# Nanobody substitutions against ribosomal protein uL23

The target was bacterial uL23, a protein of the large ribosomal subunit.

Target sequence: MQLHDVLIRPVITEKSTKLMEENKYTFRVPLTANKVQIRQAVEKIFNVKVEKVATIRVLGKTKRMGRTQGKRSDYKKAIVTLKAGESITLFEGV

Starting nanobody (VHH): QVQLVESGGGLVQAGGSLRLSCAASGSISSTWLTGWYRQAPGKQRELVATITSAGSTDYADSVKGRFTISRDNAKNTVYLQMNSLKPEDTAVYYCRHFDYGSEDGGSYWGQGTQVTVSS

In silico complex, binder last:
């Protein structure tokens, strides 16, 4: 898994936006990504130092497809805490 | 939907320079990462350079010191300055924007621009 494939996208919600006030940034990552890979990706891509990585496996929601039921794939979120004095600017005004 | 248009490719002698442009049809304020990639005939597409929305850059070892990626938010454009070009830099060059607003995994590609370096 190449470094730039570890971070699928930032997760921007009301909850994750509040976490940014605590210097915590939330990303969707592949299920196969581990904390070391996630730390390395964030540090290299954003040129920051990471204090802590927490991962959360999110269960896929069930959806109905005609007469059958399908389940969307599970995914993983990473909550990355940066060291003091570090920050990531994802967008202007956020 | 934002569209990307690459330009600036062409034929150049070894040792020469080109500047590639990746112009977006709209604002790139939601683009958190941009990558330049290249694909030579018969080879897999490989990452060349990345730039974040904060201006942090990274390069493949094969291009470090020769290529510079930059981003101009006012023009909604990302550039790749390619200096000291070598024949092995010959490839189709693609830009890829990673955007948090896209349902399809948050990224999209330009059409590519050909770079040919003659010896």
């Amino acid at each position: 898994m190449q470094l730039h494939d570890v971070l699928i996208r930032p997760v921007i919600t009301e909850k994750s936006t509040k976490l940014m006030e605590e210097n915590k940034y939330t990303f969707r990552v592949p299920l196969t990504a581990n904390k070391v890979q996630i730390r390395q990706a964030v540090e290299k891509i954003f040129n920051v130092k990471v204090e802590k990585v927490a991962t959360i496996r999110v269960l896929g929601k069930t959806k109905r497809m005609g007469r059958t039921q399908g389940k969307r794939s599970d995914y993983k979120k990473a909550i990355v805490t940066l060291k003091a004095g570090e920050s990531i600017t994802l967008f202007e005004g956020v | 939907q934002v569209q990307l248009v690459e330009s600036g490719g062409g034929l150049v002698q070894a040792g020469g320079s080109l500047r590639l442009s990746c112009a977006a049809s709209g604002s790139i304020s939601s683009t958190w990462l941009t990558g330049w990639y290249r694909q030579a005939p018969g080879k897999q597409r490989e990452l060349v350079a990345t730039i974040t929305s904060a201006g942090s850059t990274d390069y493949a070892d094969s291009v470090k010191g020769r290529f510079t990626i930059s981003r101009d938010n006012a023009k909604n454009t990302v550039y790749l300055q390619m200096n000291s070009l070598k024949p092995e830099d010959t490839a189709v060059y693609y830009c890829r924007h990673f955007d948090y607003g896209s349902e399809d995994g948050g990224s999209y590609w330009g059409q590519g621009t050909q770079v040919t370096v003659s010896s």

The site on the target took in helical residues L3–D5 and K44–F46, strand residues I8–P10, F27 and R28, and loop residues including I12, N47, R72 and S87–E92. Numbering runs sequentially along each chain, with no antibody scheme applied. All structures and binding effects here were computed, and none was measured.

A script chose the substitutions, making each step on the working design, meaning the best one so far.

## 1. T31V, D58S and Y100L

This step changed one binder residue each in CDR1, CDR2 and CDR3. The starting nanobody could not be placed reliably on the target, so the old contacts were unknown. Note on the trio: predicted binding went up, and all three were carried forward.

Binder L100 lay against target P10 and F91 and hydrogen-bonded through its backbone to target R9. Binder S58 bonded to the backbone of target K44, while binder V31 made no lasting contact. Leucine plausibly suited that nonpolar patch, but no single substitution could be credited.

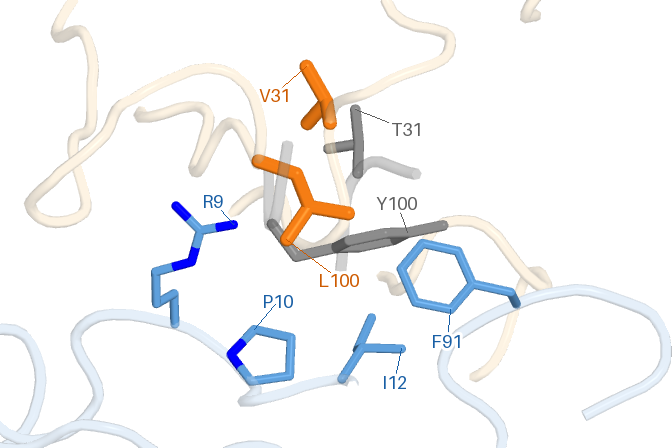
Y100L and T31V, with old side chains in gray, new ones in orange, and target R9, P10, I12 and F91 in blue. In every panel, a dashed line is a polar contact in that particular model; the text follows the consensus of the predictions, so the two can differ.

## 2. D104E

Binder D104 in CDR3 only grazed target I8. The D104E variant roughly matched the working design in predicted affinity and was not kept. The longer glutamate rested against target R28, a contact that apparently added little.

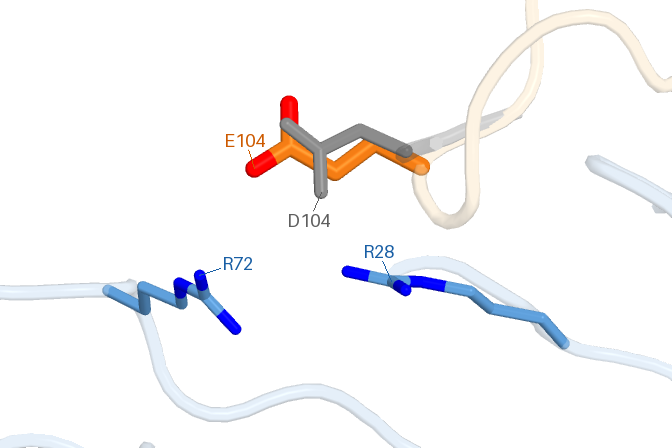
D104E with target R28 and R72.

## 3. L33I, A54P and L100I

Binder L33 in CDR1 touched target I45, and binder A54 in CDR2 touched target T89 and F91. Binder L100 engaged target R9, P10 and F91. Looking at these three substitutions, the computed binding verdict was strongly unfavorable, and they were dropped.

No reliable complex emerged. Isoleucine branches closer to the backbone than leucine, and proline restricts a loop and removes a backbone NH, so any of them might have spoiled the fit.

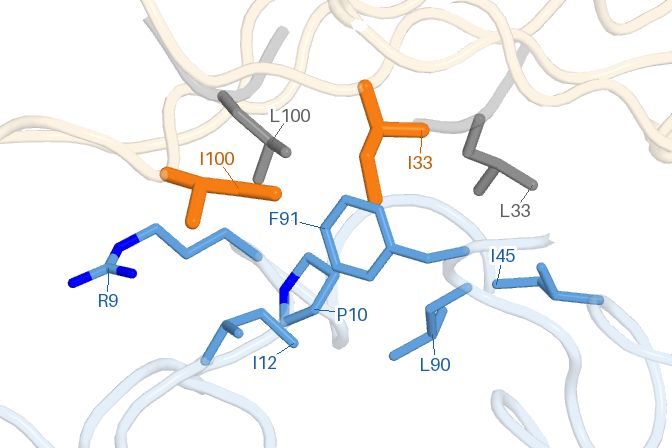
L100I and L33I with target R9, P10, I12, I45, L90 and F91.

## 4. T52L, R96T and D104W

Binder T52 in CDR2 touched target F46 and hydrogen-bonded to the backbone of target T89. In the binder's CDR3, R96 hydrogen-bonded to target H4 and formed a salt bridge with target D5, while D104 brushed target I8. Note on this set: predicted binding fell sharply, and none was kept.

The binder's placement became uncertain. Losing the threonine hydroxyl or the positive charge could have been responsible, as could the bulk of tryptophan.

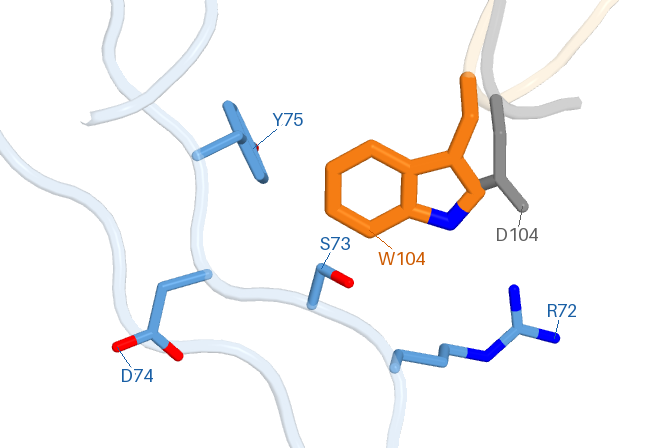
D104W with target R72, S73, D74 and Y75.

## 5. S102N

Binder S102 in CDR3 hydrogen-bonded through its backbone to target R9. With S102N on the binder, modelled affinity was about level with the working design, so serine stayed.

Asparagine made the same bond, and the backbone of binder E103 also bonded to target R9. The side chain probably mattered little because the main chain made the contact.

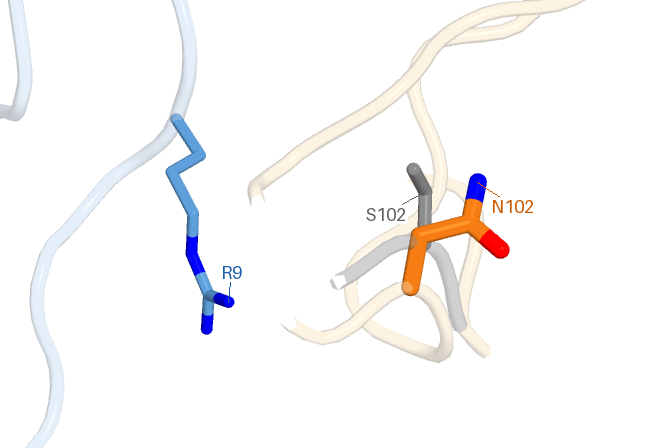
S102N with target R9.

## 6. E103G

Binder E103 in CDR3 formed a salt bridge with target R72. For E103G, the predicted binding verdict was neutral, and glutamate was retained.

Glycine made no persistent contact, and binder A54 lost touch with target F91. The salt bridge seemed to be worth little, as is common when water competes for the charges.

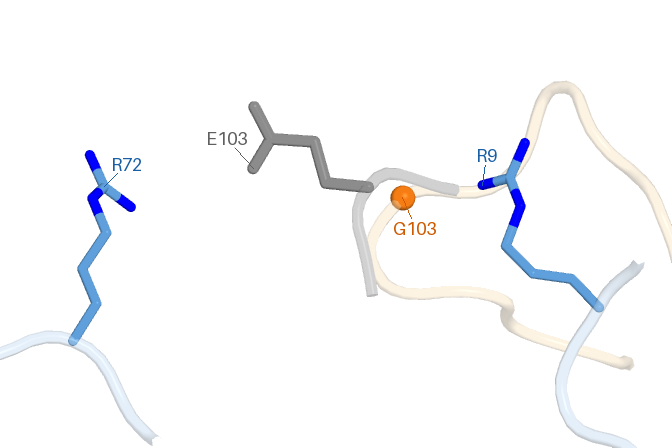
E103G with target R9 and R72.

## 7. W32F

Binder W32 in CDR1 sat against target R9, P10, L90 and F91. Note on W32F: predicted binding went down, and tryptophan stayed.

Phenylalanine kept those contacts except for target L90. Binder L33, R45 and L47 gained contacts with target F46, H4 and I45, respectively, without making up the loss. The larger indole ring was probably better at spanning the target's strand and loop.

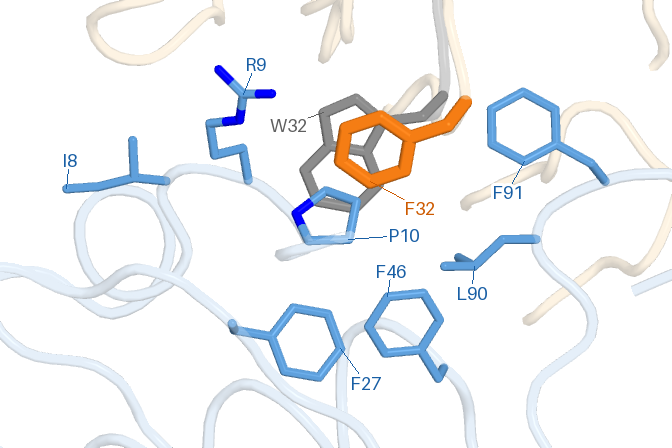
W32F with target I8, R9, P10, F27, F46, L90 and F91.

## 8. A54G

Binder A54 in CDR2 rested on target T89 and F91. The A54G variant greatly exceeded the working design in predicted affinity and replaced it.

Glycine formed a backbone-to-backbone hydrogen bond with target L90. Nearby, binder T52 gained contact with target L90, binder S56 bonded to the backbone of target T89, and binder S58 reached target N47. Removing the methyl group likely gave CDR2 the room or flexibility to pair with the target's main chain.

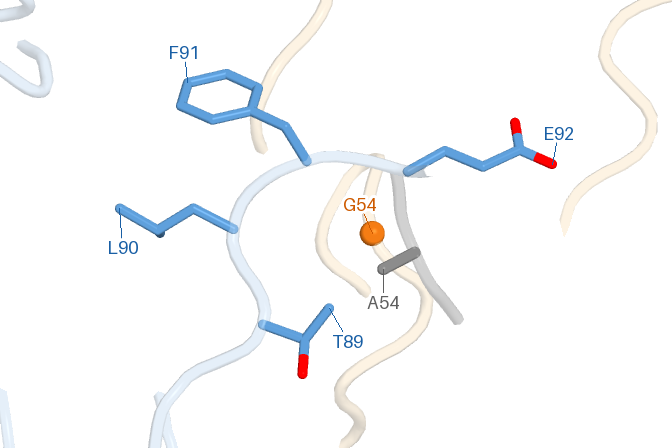
A54G with target T89, L90, F91 and E92.

## 9. S56M

Binder S56 in CDR2 now hydrogen-bonded to the backbone of target T89. Looking at S56M, the computed binding verdict was favorable, and it joined the working design.

Methionine lay across target F46, I88 and T89. The serine's bond was gone, and binder S58 lost its contacts with target K44 and N47. Covering this largely hydrophobic surface presumably outweighed those losses.

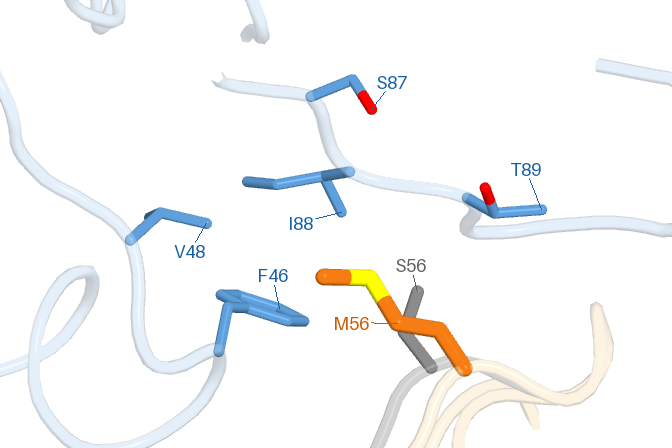
S56M with target F46, V48, S87, I88 and T89.

## 10. S58I

By this point, binder S58 in CDR2 touched target F46. Note on S58I: modelled binding weakened, so serine remained.

Isoleucine touched target F46 and N47, but binder L33 lost contact with target I45, and binder R96 lost its hydrogen bond to the side chain of target H4. The added bulk may have nudged the binder away from contacts elsewhere.

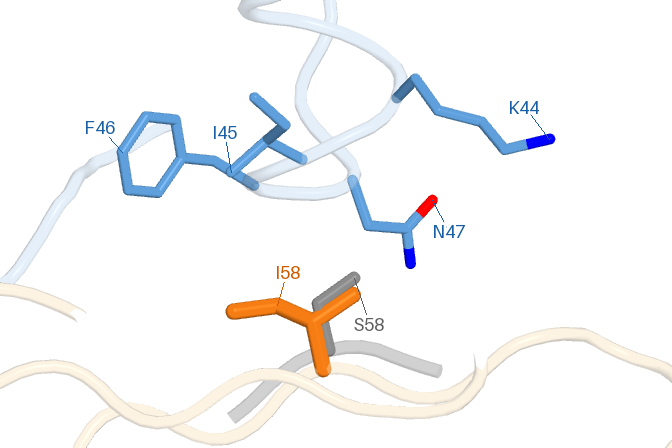
S58I with target K44, I45, F46 and N47.

## 11. T52S

Binder T52 in CDR2 touched target F46 and L90 and bonded to the backbone of target T89. With T52S on the binder, predicted affinity decreased relative to the working design, and the substitution was discarded.

Serine preserved the hydrogen bond and the contact with target L90 but no longer reached target F46. Binder L100 also lost its backbone bond to target R9. Threonine's methyl group therefore appeared to supply useful packing.

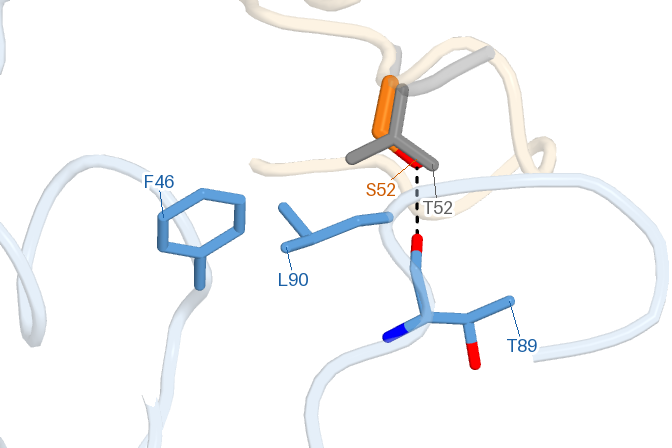
T52S with target F46, T89 and L90.

## 12. M56I

Binder M56 in CDR2 covered target F46, I88 and T89. For M56I, the predicted binding verdict was strongly unfavorable, and methionine was kept.

Isoleucine retained target F46 and I88 but missed T89. Binder W32 lost target F27 and L90 while gaining F46, and binder T52 also lost target L90. New contacts from binder L47 to target H4 and from binder S58 to target K44 did not compensate. A shorter, branched side chain probably fitted less well than flexible methionine and shifted the surrounding interface.

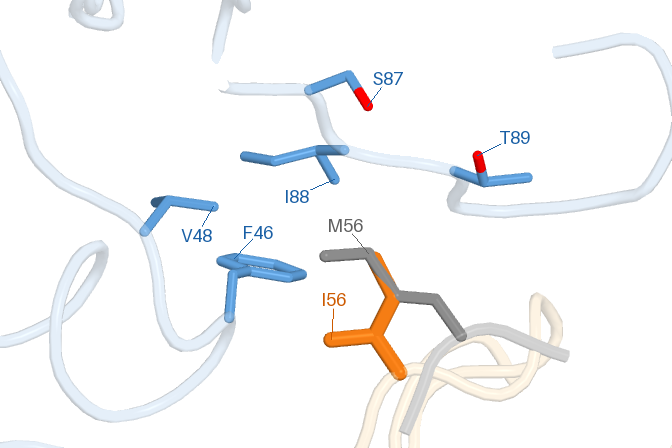
M56I with target F46, V48, S87, I88 and T89.

## 13. S58W

Binder S58 still rested against target F46. Note on S58W: computed binding dropped steeply, and the working design was unchanged.

Tryptophan touched target K44 and I45 and bonded to the K44 backbone, but no longer met target F46. Binder W32 also parted from target F27. These contacts did not fully explain so large a drop, although, as with isoleucine, crowding was a plausible cause.

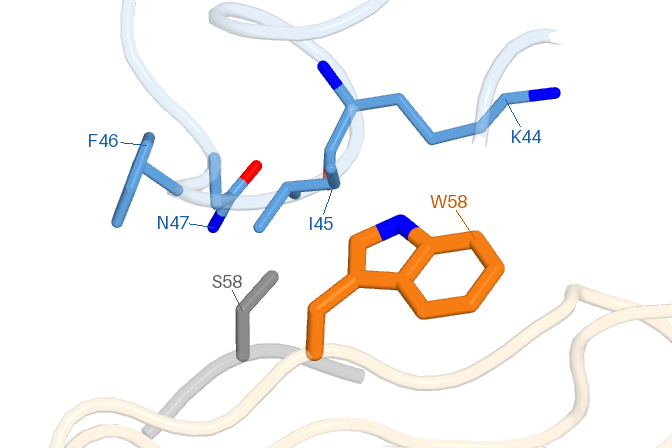
S58W with target K44, I45, F46 and N47.

## 14. G54R, R96V and S102D

Binder G54 paired with the backbone of target L90, binder R96 held target H4 and D5, and the backbone of binder S102 bonded to target R9. This variant fell far below the working design in predicted affinity and was rejected.

It had no dependable binding geometry. Arginine may have crowded the close approach of CDR2, valine could not form a salt bridge, and aspartate added a charge to CDR3. Their effects could not be separated.

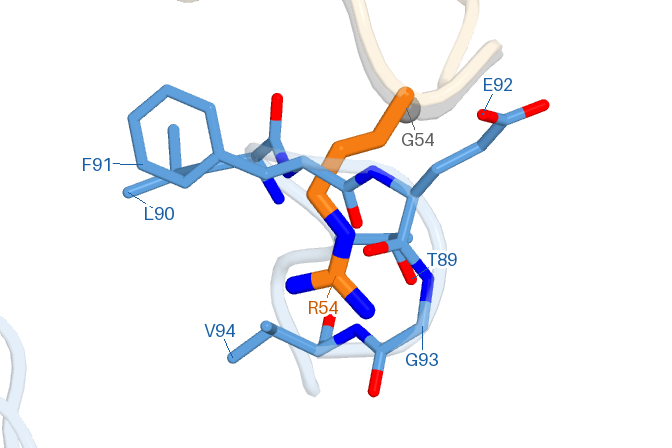
G54R laid onto the earlier design's pose, with target T89, L90, F91, E92, G93 and V94.

## 15. T52I

Binder T52 combined contacts on target F46 and L90 with a hydrogen bond to the backbone of target T89. Looking at T52I, the modelled binding verdict was strongly unfavorable, so threonine stayed.

Isoleucine touched target F46 and T89 but had no hydroxyl for the bond. Binder W32 lost target L90, and binder L100 lost its backbone bond to target R9. Together with T52S, this suggested that both the hydroxyl and the methyl of threonine mattered, and that extra bulk fitted poorly.

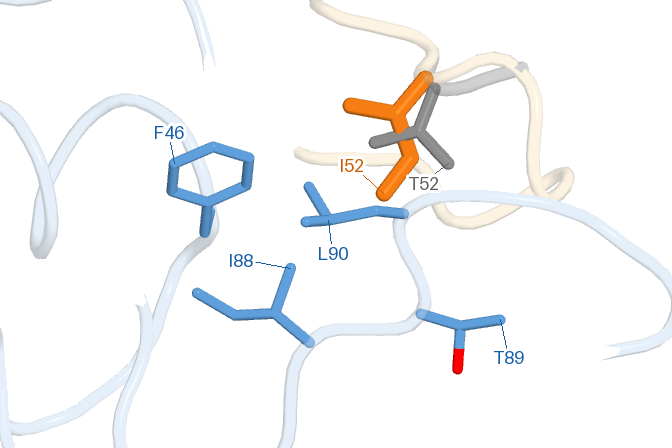
T52I with target F46, I88, T89 and L90.

## 16. R96K

Binder R96, at the base of CDR3, bonded to the backbone and side chain of target H4 and formed a salt bridge with target D5. With R96K on the binder, predicted affinity increased relative to the working design, and the substitution was adopted.

Lysine kept the salt bridge and the bond to the backbone of target H4, giving up the side-chain bond. Binder framework residue L47 gained contact with target L3. A slimmer cation may have let the framework settle closer.

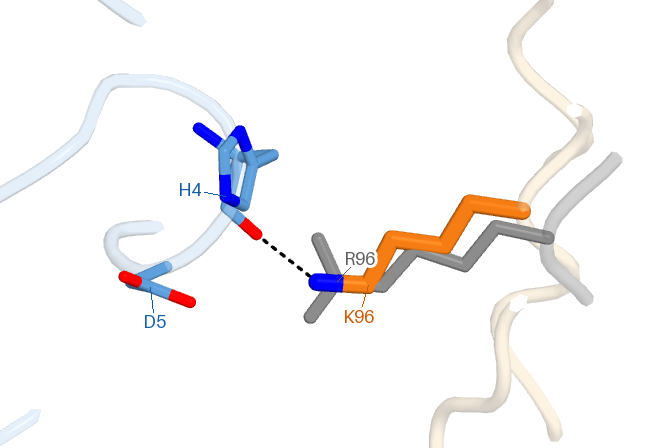
R96K with target H4 and D5.

## The final design

The best design overall carried T31V, A54G, S56M, D58S, R96K and Y100L. It was predicted to bind far better than the start, with a confidently modelled interface.

Final sequence: QVQLVESGGGLVQAGGSLRLSCAASGSISSVWLTGWYRQAPGKQRELVATITSGGMTSYADSVKGRFTISRDNAKNTVYLQMNSLKPEDTAVYYCKHFDLGSEDGGSYWGQGTQVTVSS

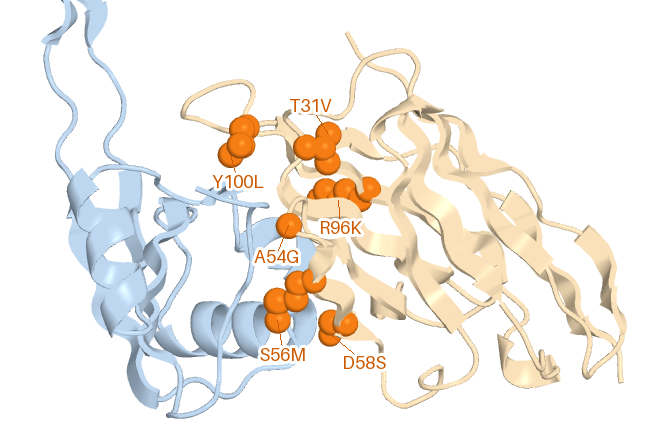
The whole final complex, with the target in pale blue, the binder in pale orange and side chains that differ from the start as orange spheres.

## What this target wants from a binder

The predictions favored hydrophobic side chains of particular shapes. Binder W32 spanned target R9, P10, F27, L90 and F91, and flexible binder M56 covered target F46, I88 and T89. Binder L100 lay on target R9, P10, I12 and F91, although it was never varied alone.

They also favored a compact CDR2 against the target's main chain, with binder G54 pairing with target L90 and binder T52 supplying both packing and a hydrogen bond. Small serine did best at binder position 58. At binder position 96, lysine was preferred to arginine opposite target H4 and D5, with binder Y37, F98 and W109 also lying against that histidine.

The predictions argued against a smaller ring at binder position 32, serine or isoleucine at 52, anything larger than glycine at 54, isoleucine at 56 and bulk at 58. Removing the charge at 96 also looked risky, though it was tried only alongside other substitutions. The single substitutions at binder positions 102–104 made little difference to predicted binding.